Shaping a minibinder against NMA2126

The target was UPF0213 protein NMA2126 from Neisseria meningitidis serogroup A / serotype 4A.

Target sequence: MNASNWSLYLILCENSAFYCGISPNPQQRLAAHTAGKGAKYTRVFKPVAMRIVAGGMDKGTALRQEIAVKKLTAAQKRKLWEQAEKMPSET

Starting minibinder, 93 residues: SRKTLNRFRKILKAAKKMMKKFPDSSEETAKLKLKIIRAAMDEIDAYLALHDKDPEHDPHHHHDPDLDEIFRINKEIFELRKKVEKQLKKLQQ

Modelled complex:
Amino acid sequence: MNASNWSLYLILCENSAFYCGISPNPQQRLAAHTAGKGAKYTRVFKPVAMRIVAGGMDKGTALRQEIAVKKLTAAQKRKLWEQAEKMPSET
Amino acid sequence: SRKTLNRFRKILKAAKKMMKKFPDSSEETAKLKLKIIRAAMDEIDAYLALHDKDPEHDPHHHHDPDLDEIFRINKEIFELRKKVEKQLKKLQQ
């Protein structure tokens, strides 16, 4: 069976916007984004914080969810962010 | 993509014209500038969210000079936002 270890995350960026991505290892993916080795968006607008919106998905499900979340408005992404559990680095 | 780039160039030009036309800001004017700037950033950001691909998950990732310029436009608008935010903070002290 396909692995079901993919998470969908939101990154709050320095411009107050949200970058949506997926990864089987969100903490390592955040490190890549922060080091400038992720998407161009997070190189231009630096990450401030990350929250996991959904986990435990196979890659196909995660990809479909990523597409759906990227189509959301800023307000809708903010709502998902507010509902998501804070990561330890957010104090 | 070229038509979209030209639209965003016009948005940036309009934002710059607004800043030059109203260099002195009351609190009310600064708040209006922020509303206009944030709407512009939201529109451009919605486009970037759909078109900036994560290279880890897109094996055909390639350089797109139009997208690079749209990022530069959005960054310039963000710098205008920061200037207005500083002004508003001083007015509220």

The site combined a hydrophobic patch (target Y41, V44 and F45) with basic residues (R29, K40, K70 and K71) and a polar edge (E14 and N15). The binder met it with helix 2, helix 3 and the loop between them. All structures and outcomes here came from computer prediction, not from laboratory measurement. Mutations always refer to the binder, and each variant was built from and compared with the current lead, initially the starting design.

1. D45->N, H57->E and H60->N were together computed to be favorable. In the loop, H57 had rested against target W6 and I22, whereas E57 hydrogen-bonded to the I22 backbone, despite the nearby negative charge of target E66. N45 in helix 2 kept the hydrogen bond and packing with target Y41, and position 60 made no lasting contact. The new backbone bond may have helped, though it was not tested alone. This variant became the current lead.

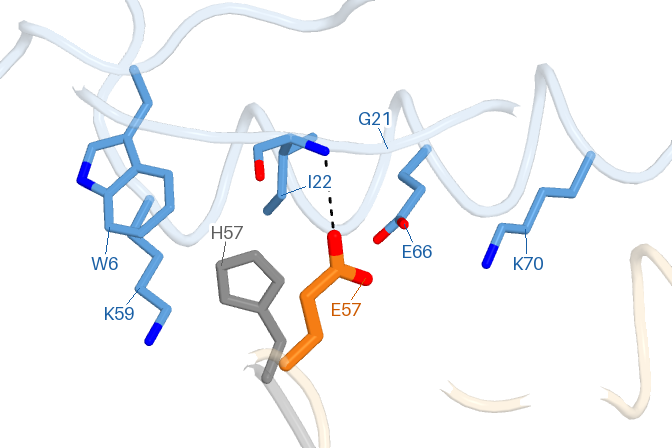
H57->E near target W6, I22, E66 and K70, with the old side chain in gray, the new one in orange and target residues in blue. Only one of the repeated predictions is pictured each time, with dashes for its possible hydrogen bonds; only those that persist from model to model count as bonds in the text.

2. For A30->S, D52->L and L80->Y, the predicted effect was strongly negative. Loop residue D52 had hydrogen-bonded to the backbone of target Y41, which a leucine side chain cannot do, while A30 and L80 had lain outside the interface. The binder could not be placed reliably, leaving the cause open.

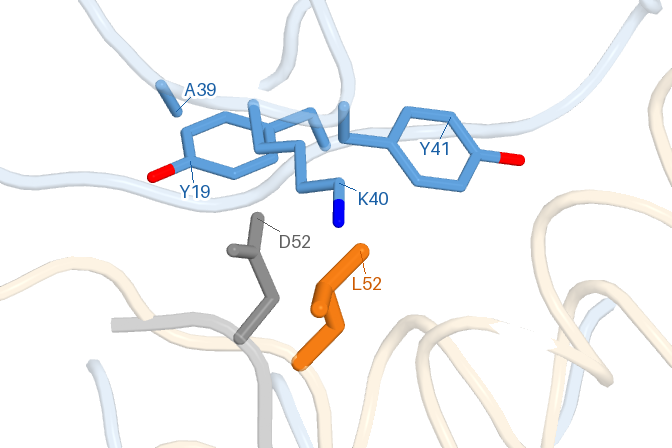
D52->L beside target Y19, A39, K40 and Y41.

3. I11->L, D52->L and R81->Y were computed to be highly unfavorable. Besides changing D52, they removed the helix 3 arginine that had touched target N15 and bonded to its backbone. I11 in helix 1 had no regular target partner. Without a dependable model of the complex, no single mutation could be blamed.

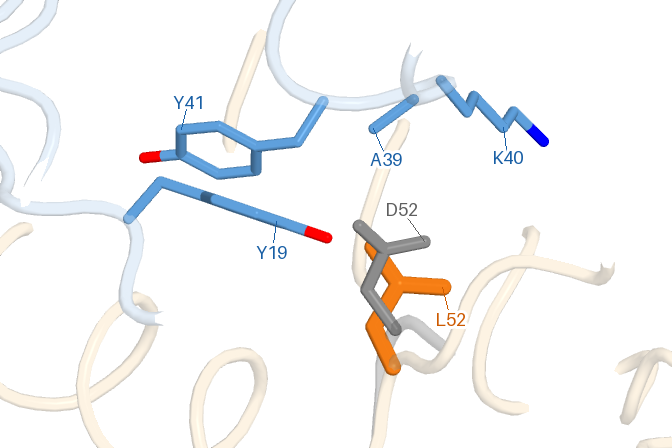
D52->L shown with target Y19, A39, K40 and Y41.

4. E43->K, N45->D and R81->Y were computed to be about neutral. Position 43 stayed off the target, and D45 engaged target Y41 as asparagine had. Y81 lost target N15, but binder R38 picked up a bond to that backbone and binder K75 formed a salt bridge with target E14, perhaps compensating. The current lead was retained.

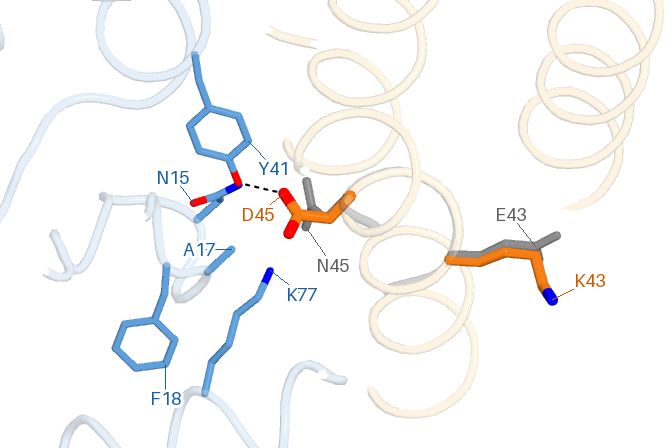
N45->D and E43->K with target N15, A17, Y41 and K77.

5. K75->W, F78->S and R81->T, all in helix 3, had a large negative predicted effect. K75 had grazed target V44 and F45, F78 had lain against target E14, N15 and F45, and R81 had bonded to target N15. Serine cannot replace an aromatic ring's surface, a plausible cost, but the new complex was too uncertain to interpret.

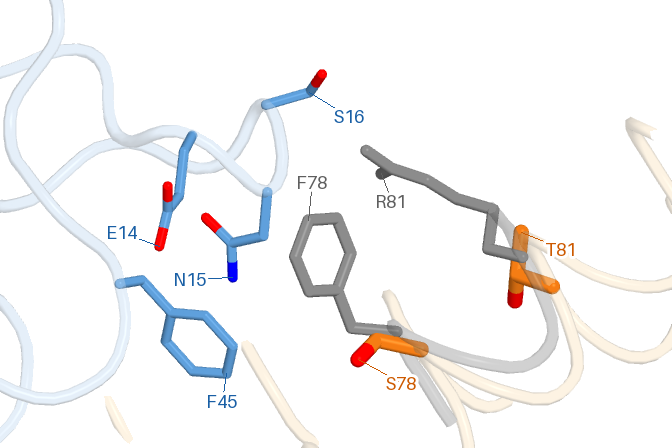
F78->S and R81->T with target E14, N15, S16 and F45.

6. The combination of N45->Y, E57->L and F71->Q was computed to be very unfavorable. N45 and E57 had hydrogen-bonded to target Y41 and I22 respectively, and F71 in helix 3 had covered target K40, Y41 and V44. Polar glutamine may have suited that greasy patch poorly, although no trustworthy arrangement emerged to check this.

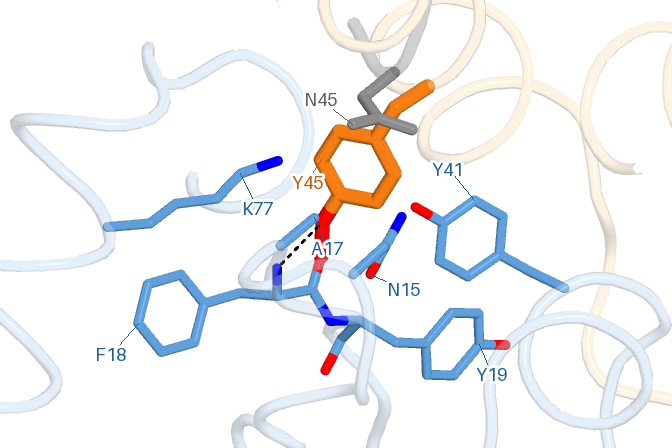
N45->Y among target N15, A17, Y19 and Y41.

7. With D52->M, E56->Q and F78->N, the predicted effect was sharply negative. These removed the side chain that bonded to target Y41's backbone, the charge that paired with target R29, and the ring that met target F45. The binder's position became uncertain, and any of these losses could have contributed.

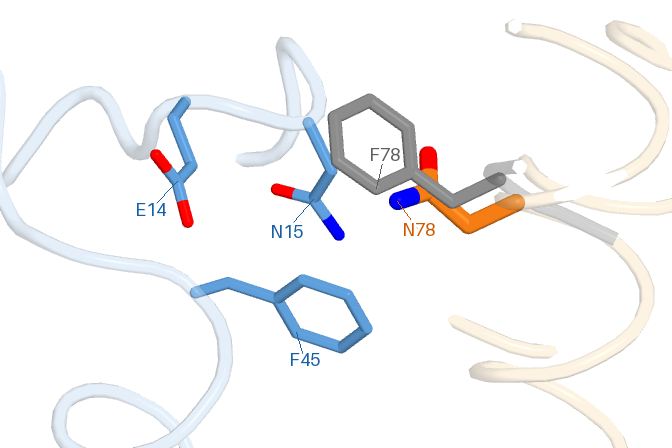
F78->N next to target E14, N15 and F45.

8. L50->Q, D68->W and N74->W were computed to be strongly unfavorable. In helix 2, Q50 kept contact with target K70 but lost K71. In helix 3, W68 traded a salt bridge with target K40 for packing against K40 and R43, while W74 still met target F45. Binder F78 lost its partners, suggesting that the bulky rings had displaced the helix.

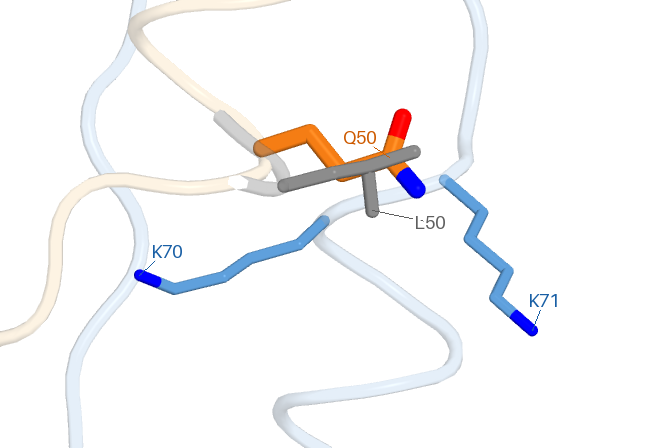
L50->Q alongside target K70 and K71.

9. The predicted effect of D52->S, D68->E and N74->F was large and negative. Local contacts did not explain it: S52 kept the bond to target Y41's backbone, E68 kept the salt bridge with target K40, and F74 reached target Y41 as well as F45. Elsewhere, binder L50 lost target K70 and K71, and binder F78 lost target E14, so the overall fit may have shifted.

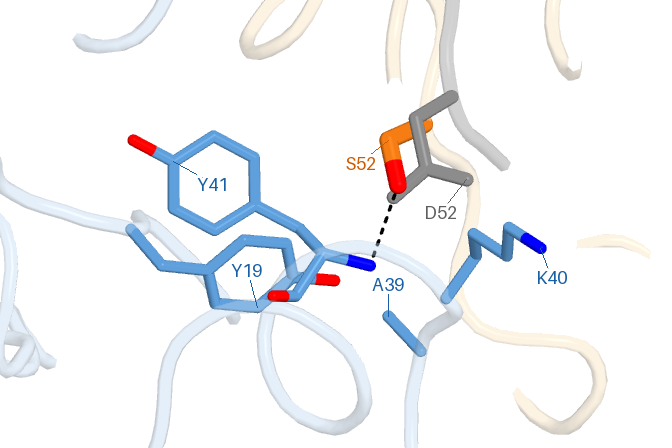
D52->S near target Y19, A39, K40 and Y41.

10. L50->E, E56->W and R81->S were computed to be markedly unfavorable. E50 replaced packing against target K70 and K71 with a salt bridge to K71. W56 spread over target W6, S23, P24 and R29 but gave up the R29 salt bridge, and S81 lost target N15. Packing against target Y41 and F45 also diminished, possibly outweighing the gains.

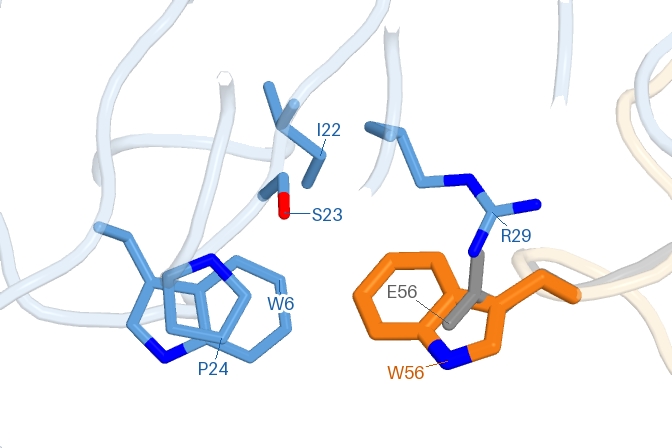
E56->W with target W6, S23, P24 and R29.

11. For T4->A, L50->I and F71->L, the predicted effect was positive. L71 met target K40, Y41 and V44 just as phenylalanine had, so those contacts needed no ring. I50 only brushed target K71, but neighboring A49 took over target K70, and binder H63 hydrogen-bonded to target K40. Position 4 remained off the interface. The reshaped hydrophobic side chains may have let the helices settle better. This variant became the current lead.

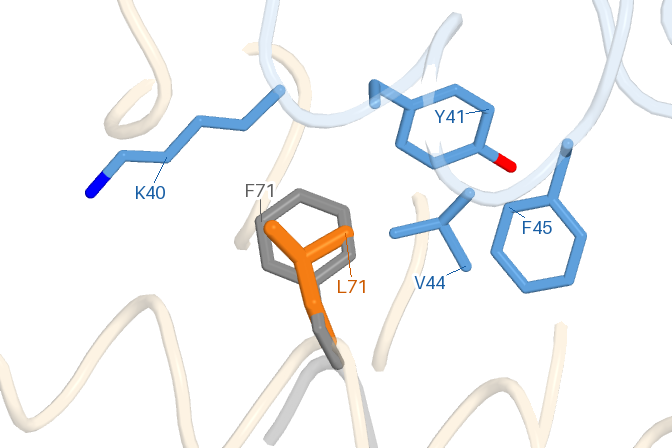
F71->L beside target K40, Y41, V44 and F45.

12. L48->I, A49->W and L71->W were computed to be highly unfavorable. L48 had leaned on target Y41, A49 on target K70, and L71 on target K40, Y41 and V44. Tryptophans at such close positions could have crowded the interface, but the complex was not modelled reliably enough to tell.

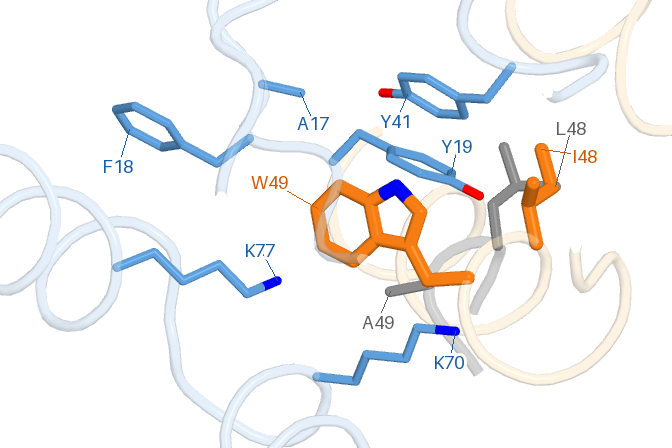
A49->W and L48->I among target A17, Y19, Y41 and K70.

13. E57->Q, L71->F and R81->Y had a strongly negative predicted effect. Q57 lost the bond to target I22's backbone and only skimmed I22, L63 and E66, while Y81 lost target N15. F71 kept leucine's partners. Binder D52 and E56 also lost contacts. Since F71 and Y81 had been tolerated together in variant 4, a disturbed loop was a plausible explanation.

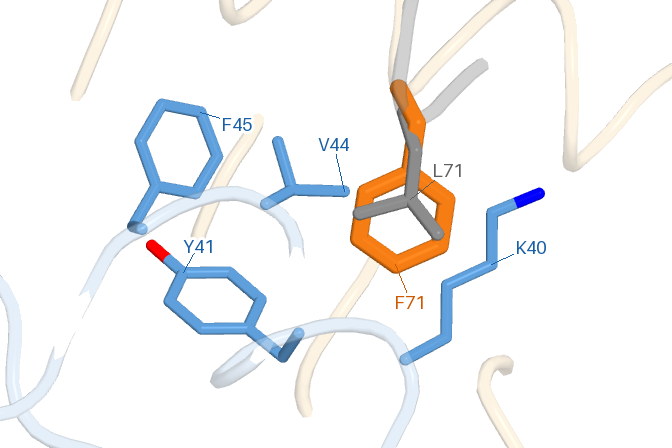
L71->F with target K40, Y41, V44 and F45.

14. A30->S, D52->L and E56->A were computed to be favorable. L52 exchanged a hydrogen bond for packing against target K40 and Y41, whose aliphatic stem and ring suit leucine. A56 scarcely reached target R29, and S30 stayed off the target. Binder D54 also gave up its R29 salt bridge, meeting target A39 and the K40 backbone instead, while binder E57 switched its hydrogen bond from target I22 to Y19. The loop had apparently found a new fit. Variants 2 and 3 also contained D52->L, so their results probably reflected the accompanying mutations or the earlier background. This variant became the current lead.

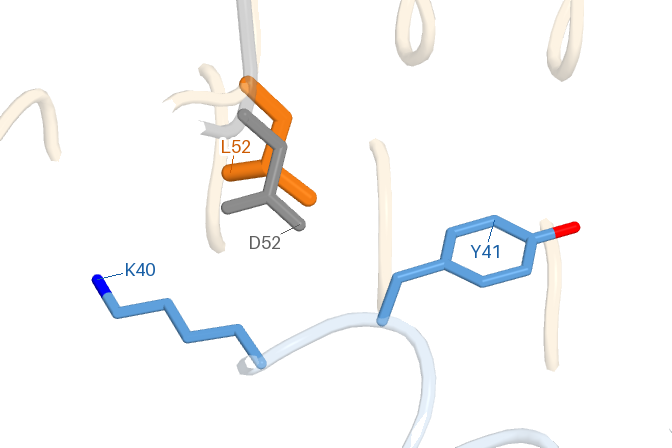
D52->L next to target K40 and Y41.

15. The predicted effect of K33->R, I77->L and Q87->H was negligible. None of these positions in helices 2 and 3 held a persistent target contact before or after, which probably explained the result. The mutations were not carried forward.

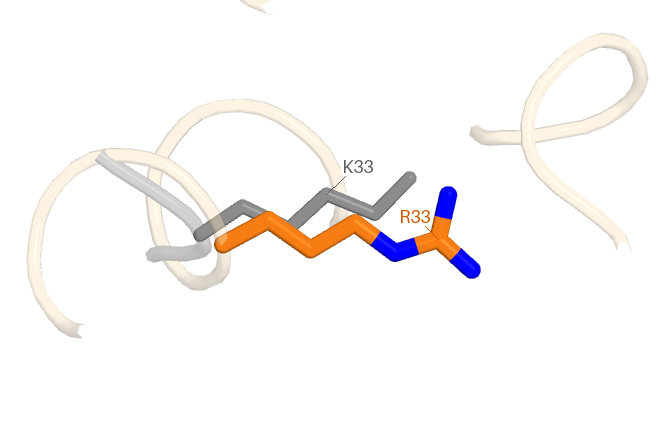
K33->R, with no target residue near enough to draw.

16. A15->G, T29->I and Q87->H were computed to be roughly neutral. All three stayed off the interface. Binder D54 lost target A39 and K40, and binder E57 lost its bond to target Y19, suggesting that these loop contacts were not essential. The current lead stood.

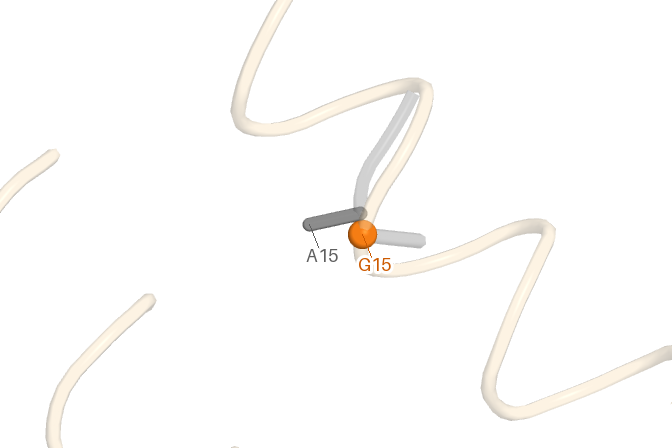
A15->G, with no target residue within drawing range.

The best design overall was variant 14, computed to be far more favorable than the start and with a confidently predicted interface. It carried T4->A, A30->S, D45->N, L50->I, D52->L, E56->A, H57->E, H60->N and F71->L.

Final sequence: SRKALNRFRKILKAAKKMMKKFPDSSEETSKLKLKIIRAAMDEINAYLAIHLKDPAEDPNHHHDPDLDEILRINKEIFELRKKVEKQLKKLQQ

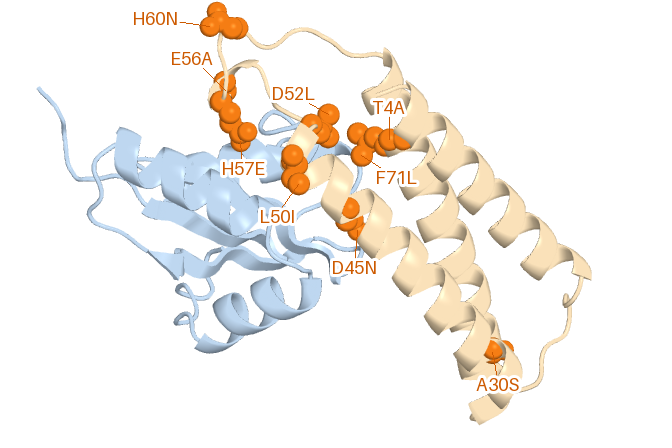
The whole final complex, with the target in pale blue, the binder in pale orange and side chains that differ from the start as orange spheres.

The predictions favored medium-sized hydrophobic side chains around target K40, Y41, V44 and F45, supplied by binder L48, L52 and L71, with binder I50 against target K71. Along helix 3, N74, K75 and aromatic F78 covered target F45, and F78 extended to target E14 and N15. Polar groups framed this core: asparagine or aspartate at binder position 45 bonded to target Y41, binder D54 and D68 engaged target K40, and binder E57 reached target Y19 and K70. Binder R81 bonded to the backbone of target N15, though it was replaceable in one setting, and salt bridges to target R29 were dispensable.

The predictions disfavored combinations that put large aromatics at binder positions 49, 56, 68 or 74, glutamine or tryptophan at 71, or small polar residues at 78. Because every variant changed several residues at once, these preferences remained inferences, and the same mutation could fare differently in different company.